Mutating a minibinder against MLP-like protein 43

The target is MLP-like protein 43, from Anacardiaceae.

Target sequence: MHHHQLHLLYTKMALRGQLKDAVVIGAPADKVYEFYTRKPYEMKKSSPGKILGVDLTEGQWGKDGSVYCWNCVLDGKTVYLKGKVGIDDINKSASHKEVEGHLMNSFKSFIISIQVIPNLEKGCSVLWTFDYEKVNVNVEDPTSLLQFVVDCCKDVGVYLNPMAPQLQTN

Starting binder: MSFAARVRARLKKYMRRVKRRSKASDEEITKAYPLALFVLRDNKDKDVDAQIEALREEIEKNPDDPLLREALRDLIAALKEARA

This is the structural model for those sequences.
């Protein structure tokens, strides 16, 4: 008796999930935060072949409540992630609440968030958080998408790194 | 030097000491300390004793993350030393 109702409760709880990971970046926190919130269209340069582009569908770059559309290559397939952007400049945090595209086939809700935190010495750390609800229990946790955003975030660090090779043969 | 600056300076010294003694990568150690400071910022409106208690609770929430637990303990020590 109690096991049947408890099993149904566990099934409903398994639909909601959260994933987190953090990325260490050599670039300053304010530069990384500005890049993601105000210049995400440069991601086609930092992550060529992974990010095809980012479009401003509604609002303005860097404005809370705007709609961004990320065009990505995931598992060899071109997909898009369109979402409403939340901006908190004081805390250097931002969110992308999915409203249309690839993720809405499998998730009832999906929020991608960043928190950019200065390191004690140089650079910053970017905390990535996925908050989601699956459409059913057969949907897998989005670990491959988490790895994709982590890899792109590492590419941003390389792109924004002020290190330039010493000119010695040119 | 401000209280916050004294805490940060002490925490940086602890982090460097951990890097010298740990088998974990410098990258994994480096990110644990900003995460510990983030917990403190979430409790910025509390007095120092309440902040320490919040950090202790966070340690108990993370039994499987030894680097974060160490960074949280070091932050508690830094808060106590800066207050003294």

All structures and binding outcomes here are computed predictions, not measurements.

The first design carries R16Q, K19R and P34I. On binder helix 1, R16 and K19 form salt bridges with target E121, while P34 on helix 2 rests against target I117. Swap in these mutations and predicted binding ends up about the same, so the starting design stays. Both salt bridges disappear, I34 still meets I117, and the binder shifts. New packing, including binder V7 on target I117, may offset the losses.

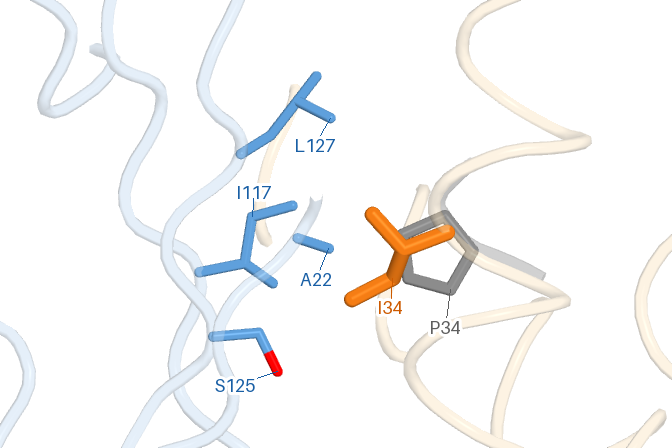
P34I near target I117, S125 and L127, with the old binder laid onto the new pose; the old side chain is gray, the new one orange and target residues blue. Only one of the repeated predictions is pictured each time, with dashes for its possible hydrogen bonds; a bond that most other predictions lack is treated as absent in the text.

Next come R8E, P34E and F38H. Binder R8 lies against target L120, P34 against I117, and F38 against Q115 and I117. If we introduce these, the prediction is looser binding. E8 keeps its contact, but E34 moves to target N119 and the L120 backbone, and H38 to L127. Taking nonpolar cover away from I117 may cost more than these contacts return.

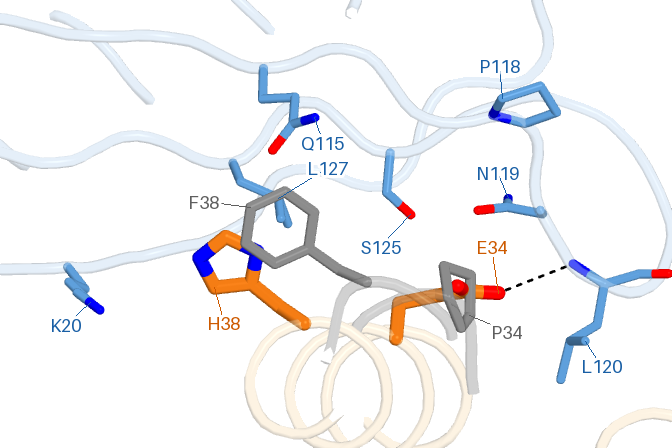
P34E and F38H near target Q115, N119, L120 and L127.

Again from the start, we try L11F, E27I and L37I. Binder L11 packs against target L120, while E27 only grazes V24 and L37 grazes L120. Predicted affinity is badly compromised. The binder has no reliable placement, so contacts cannot tell us which mutation is responsible.

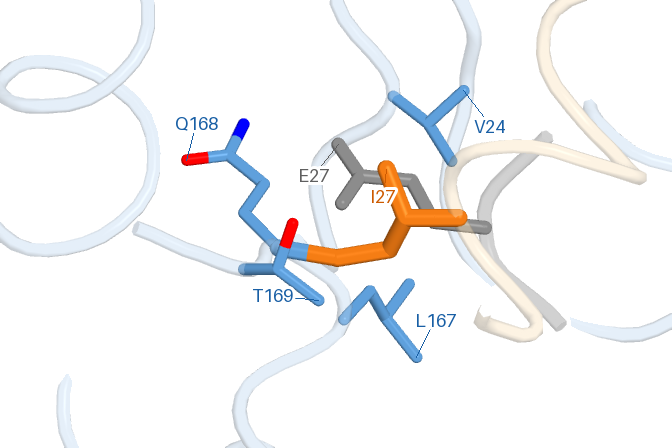
E27I beside target V24, L167, Q168 and T169.

L11I, T30E and R41Q alter binder residues that touch target L120, V24 and N91, respectively, with R41 also hydrogen bonding to the N91 backbone. With these installed, the binder is predicted to be far inferior. Its pose is uncertain. A charge beside nonpolar V24 or the loss of arginine's reach could hurt, but neither is tested alone.

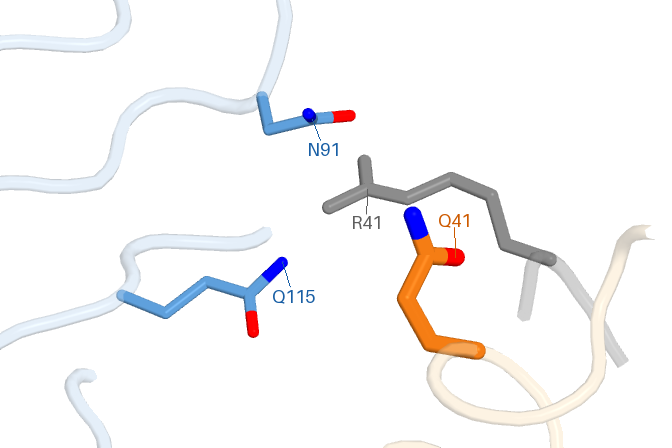
R41Q near target N91 and Q115.

The following design combines L11V, R16L and K31L. Binder L11 and R16 meet target L120 and E121. Binder K31 pairs with target D21, hydrogen bonds to the A22 backbone and lies along A22 and V24. The computed verdict is much worse binding. No dependable pose emerges, though leucine can replace neither salt bridge, which may contribute.

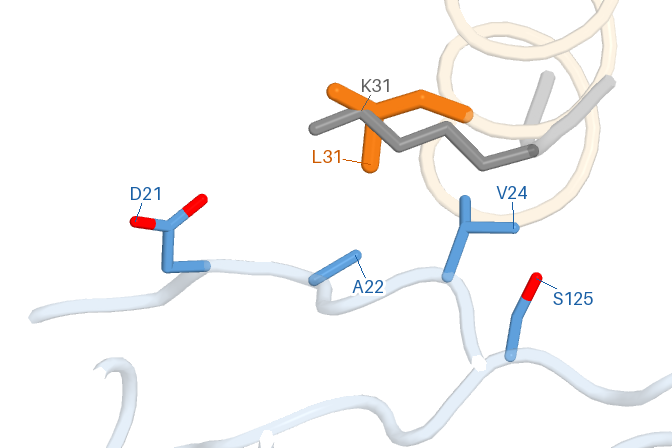
K31L near target D21, A22 and V24.

Y33F and L35I both sit on binder helix 2, where Y33 touches target L120 and L35 touches L127. Predicted binding with this pair worsens sharply. One mutation removes a hydroxyl and the other moves a branch point, and without a trustworthy pose the size of the loss is unexplained.

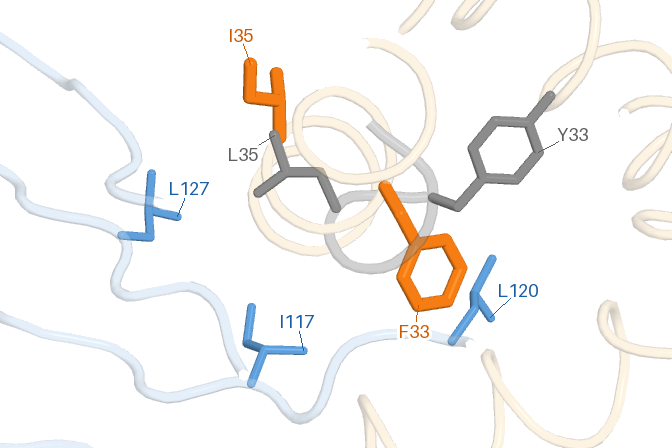
L35I and Y33F with target I117, L120 and L127.

On helix 1 we try K12R and K19Q. Binder K12 lies against target L120 and E121, and K19 pairs with E121. Swap these in and we get a stronger predicted binder, which becomes the best design so far. R12 keeps the packing and adds a hydrogen bond to the L120 backbone, and binder L37 gains contact with target I117. Q19 has no steady partner, so the salt bridge at that position appears dispensable.

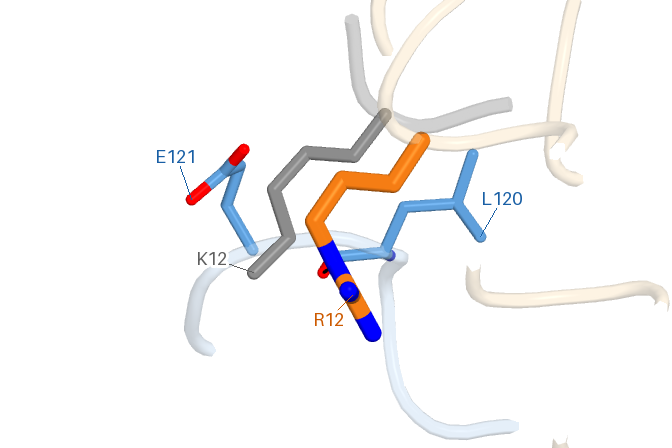
K12R beside target L120 and E121.

To that design we add R12K, R17K and D42N. Binder R12 holds the target L120 backbone, R17 has no steady target contact, and D42 now forms a salt bridge with target K20. If we introduce these, we see much looser modelled binding. K12 touches only E121, N42 loses its partner, and binder R8 loses a hydrogen bond to the target P118 backbone. Those polar losses may outweigh some new packing along helix 2.

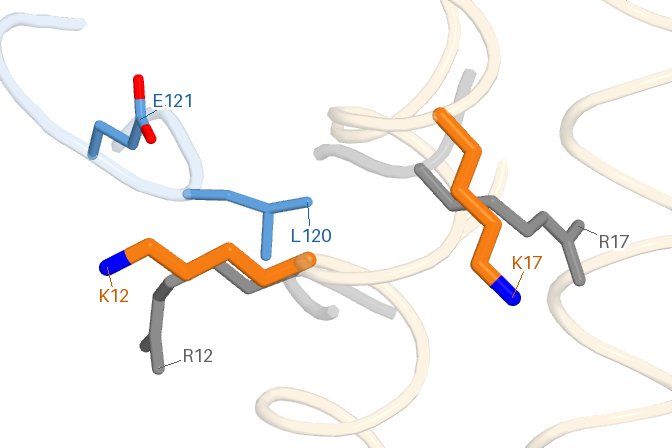
R12K and R17K with target L120 and E121.

E27M and L35A come next. In the best design so far, E27 has no steady target contact and L35 rests on target A22. Predicted affinity falls steeply. Alanine may leave a gap where leucine packed, but the pose is too uncertain to confirm that.

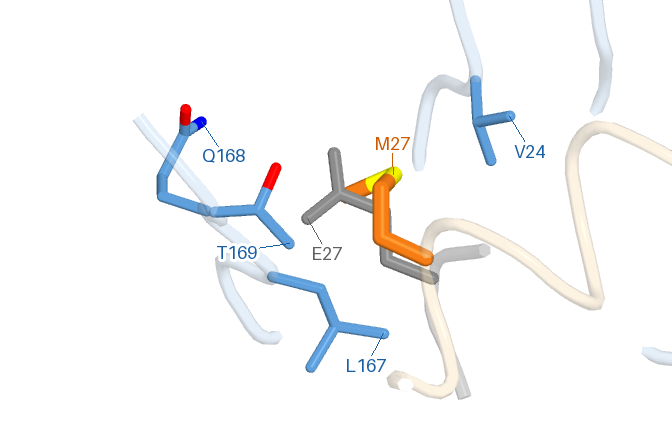
E27M near target V24, L167 and Q168, with the variant laid onto the earlier design's pose.

Another design brings L11F, R16K and L37V. Binder L11 and L37 both touch target L120, L37 also reaches I117, and R16 pairs with E121. With these in place, the binder is expected to prove far inferior. It cannot be placed reliably. Every design that changes L11 has fared badly, suggesting that leucine's shape matters, although other mutations always accompany the change.

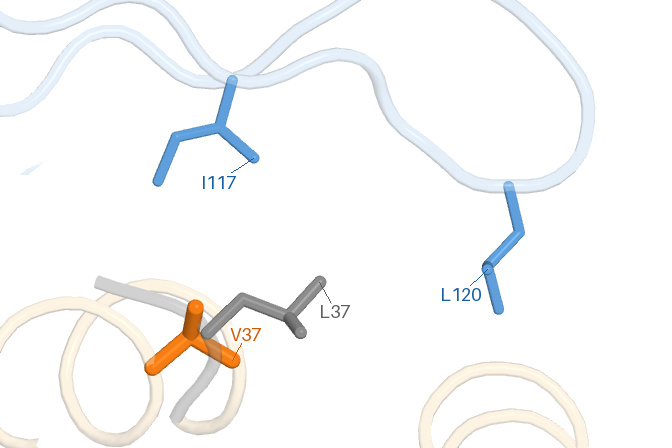
L37V near target I117 and L120.

Now we try R12K, M15S and P34A. Binder R12 contacts target L120 and E121, M15 touches L120, and P34 sits against S125. The verdict is greatly improved predicted binding, and this becomes the best design so far, with K19Q retained. K12 gives up the backbone hydrogen bond but forms a salt bridge with E121. S15 and A34 only brush the target, while binder E27 gains packing on V24, and T30 on V24 and N119. Smaller side chains may let the helices settle closer, and alanine generally suits a helix better than proline. Since R12K merely restores the starting lysine, the other two mutations are likelier causes, though neither is isolated.

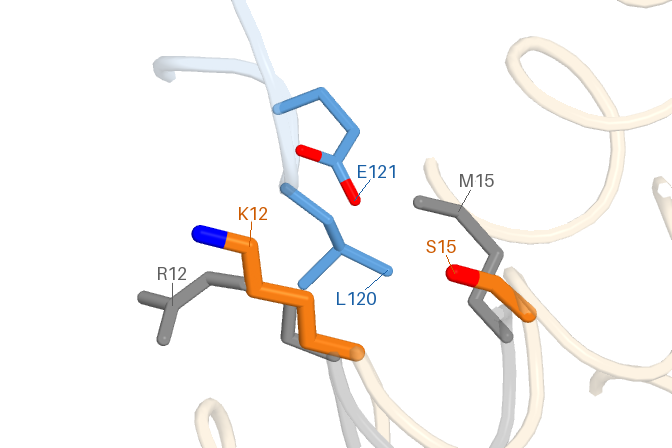
R12K and M15S beside target L120 and E121.

From this new base, L68A and D74N change helix 4 residues that make no steady target contact. Predicted binding with them holds, and they are not carried forward. Neither replacement engages the target, which probably explains the indifference.

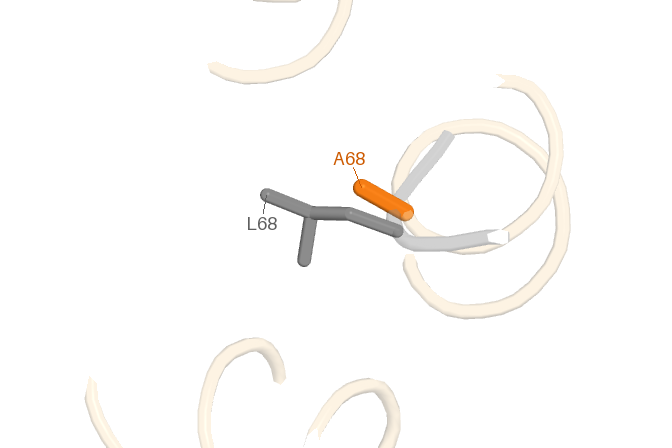
L68A, with no target residue close enough to draw.

E27P, A34S and F38W return us to helix 2. Binder E27 touches target V24, A34 grazes I117, N119 and S125, and F38 spreads across Q115, I117, S125, V126 and L127. Swap these in and the binder ends up far weaker in the prediction, with no reliable pose. The larger ring may fit poorly on the target's strands, or proline and serine may unsettle the helix.

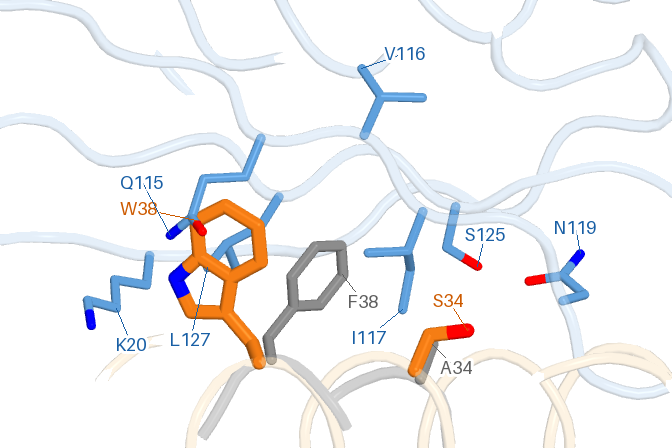
F38W and A34S near target Q115, I117, S125 and L127, with the variant laid onto the earlier design's pose.

The next design pairs F38W, at that same strand contact, with K44R, in a binder loop that only skims target N91. If we introduce both, predicted binding is much looser. The pose is again uncertain. F38W is common to both designs, which strengthens the suspicion that tryptophan is too bulky here without proving it.

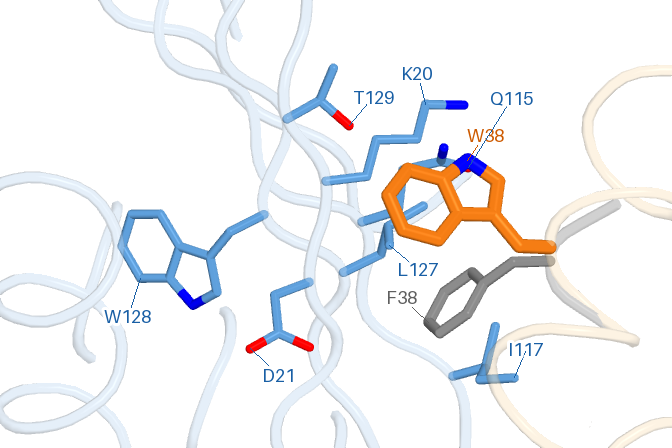
F38W near target K20, Q115, I117 and L127, with the variant laid onto the earlier design's pose.

Then come E27D, T30A and R41K. Binder E27 and T30 share target V24, and T30 also touches N119 and L167. Binder R41 hydrogen bonds to the target backbone at N91 and V116 and lies against I117. Computed affinity is severely compromised. D27 hardly reaches the target, A30 keeps only V24, and K41 simply rests on Q115. The shorter side chains probably cannot span the same contacts, and lysine lacks arginine's broad set of hydrogen bond donors.

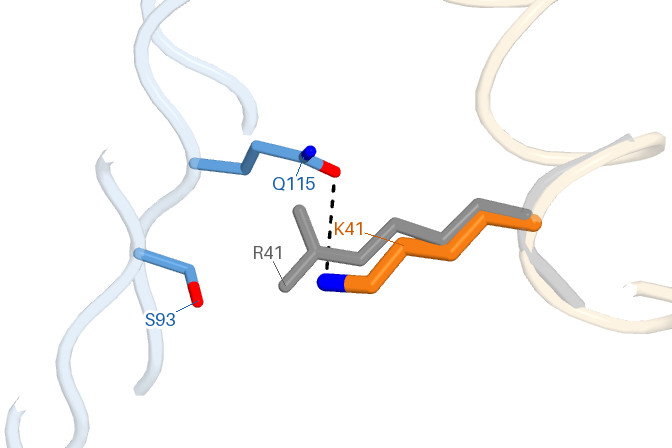
R41K near target S93 and Q115, with the old binder laid onto the new pose.

L35A, L37V and R41N change the binder leucine on target A22, the leucine on I117 and L120, and the arginine bridging N91 and V116. With these installed, we expect a far poorer binder. It adopts a different pose, with A35 out of steady contact, V37 on target L127 and N41 hydrogen bonded to Q115. Shortening all three plausibly removes the anchors that position helix 2.

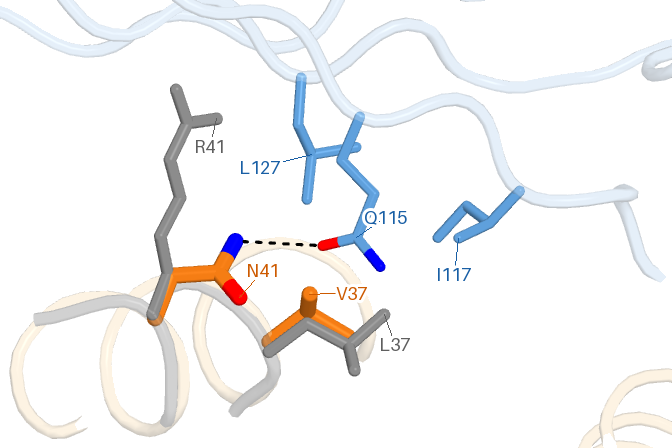
R41N and L37V near target Q115, I117 and L127, with the old binder laid onto the new pose.

A9E on helix 1 and R69Q on helix 4 replace binder residues with no lasting target contact. The predicted verdict is steady binding, so the best design so far stands. The new residues also stay out of the interface, which is probably why the charge changes are tolerated.

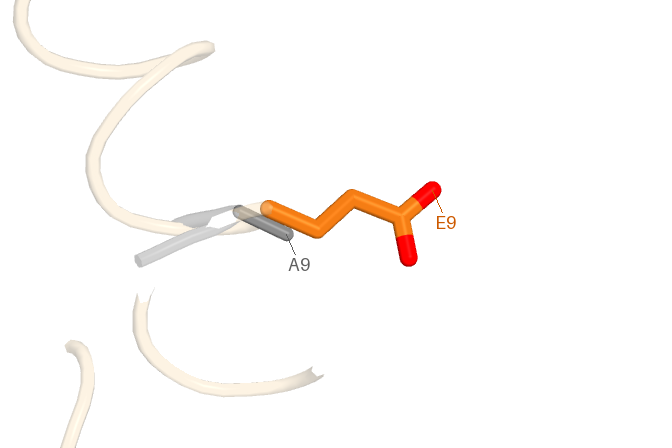
A9E, with no target residue near enough to show.

We also try R8M, T30M and D42Y. Binder R8 hydrogen bonds to the target backbone at P118 and N119, T30 touches V24, N119 and L167, and D42 hydrogen bonds to Q115. Modelled binding with these worsens greatly. M8 only brushes L120, M30 loses L167, and Y42 moves to L127, while binder R41 lets go of V116 and I117. Added hydrophobic bulk apparently does not make up for the lost hydrogen bonds.

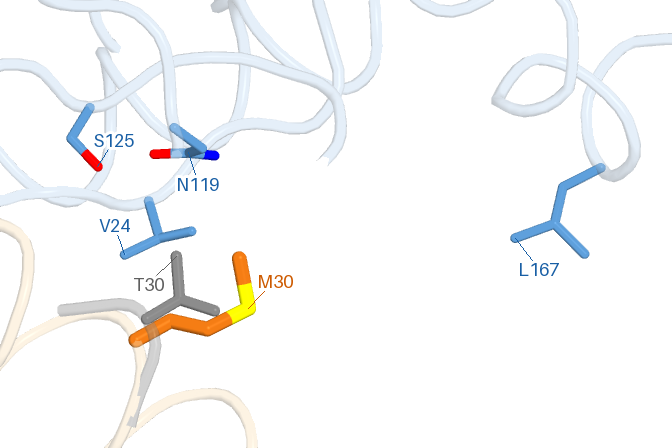
T30M near target V24, N119, S125 and L167.

The best design overall differs from the start by M15S, K19Q and P34A. It is predicted to bind far better, with a confidently modelled interface.

Final binder: MSFAARVRARLKKYSRRVQRRSKASDEEITKAYALALFVLRDNKDKDVDAQIEALREEIEKNPDDPLLREALRDLIAALKEARA

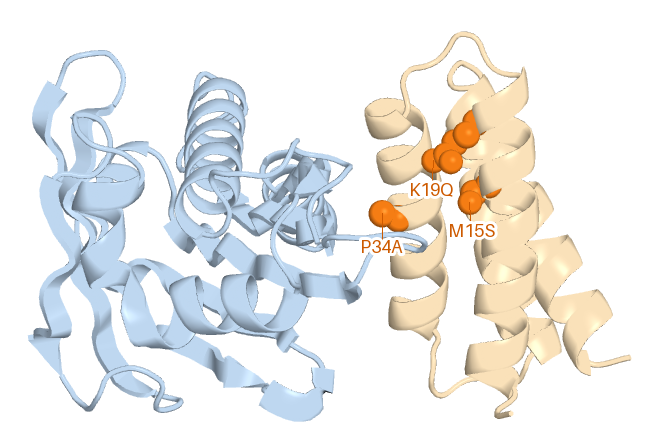
The final complex, with the target pale blue, the binder pale orange and the side chains of M15S, K19Q and P34A as orange spheres.

The predictions favor a binder that grips the target loop around L120 and lays helix 2 along the neighboring strands. Target L120 takes nonpolar packing from binder L11, Y33 and L37. Around it, positive side chains supply the polar contacts: binder K12 and R16 pair with target E121, and R8 reaches the P118 and N119 backbone.

On the strands, the favored arrangement has binder F38 over target I117 and L127, L35 on A22, E27 and T30 on V24, and K31 paired with D21. Binder R41 provides a long hydrogen bond donor for the target backbone at N91 and V116, and D42 a short acceptor for Q115. Small residues at binder positions 15 and 34 are favored together, and position 19 needs no charge.

The predictions argue against tryptophan at binder position 38, shortening R41, trading polar anchors for hydrophobic residues, and reshaping the interface leucines, even conservatively. These warnings are inferences from combined mutations. The changes tried at binder positions 9, 68, 69 and 74, outside the interface, leave predicted binding about the same.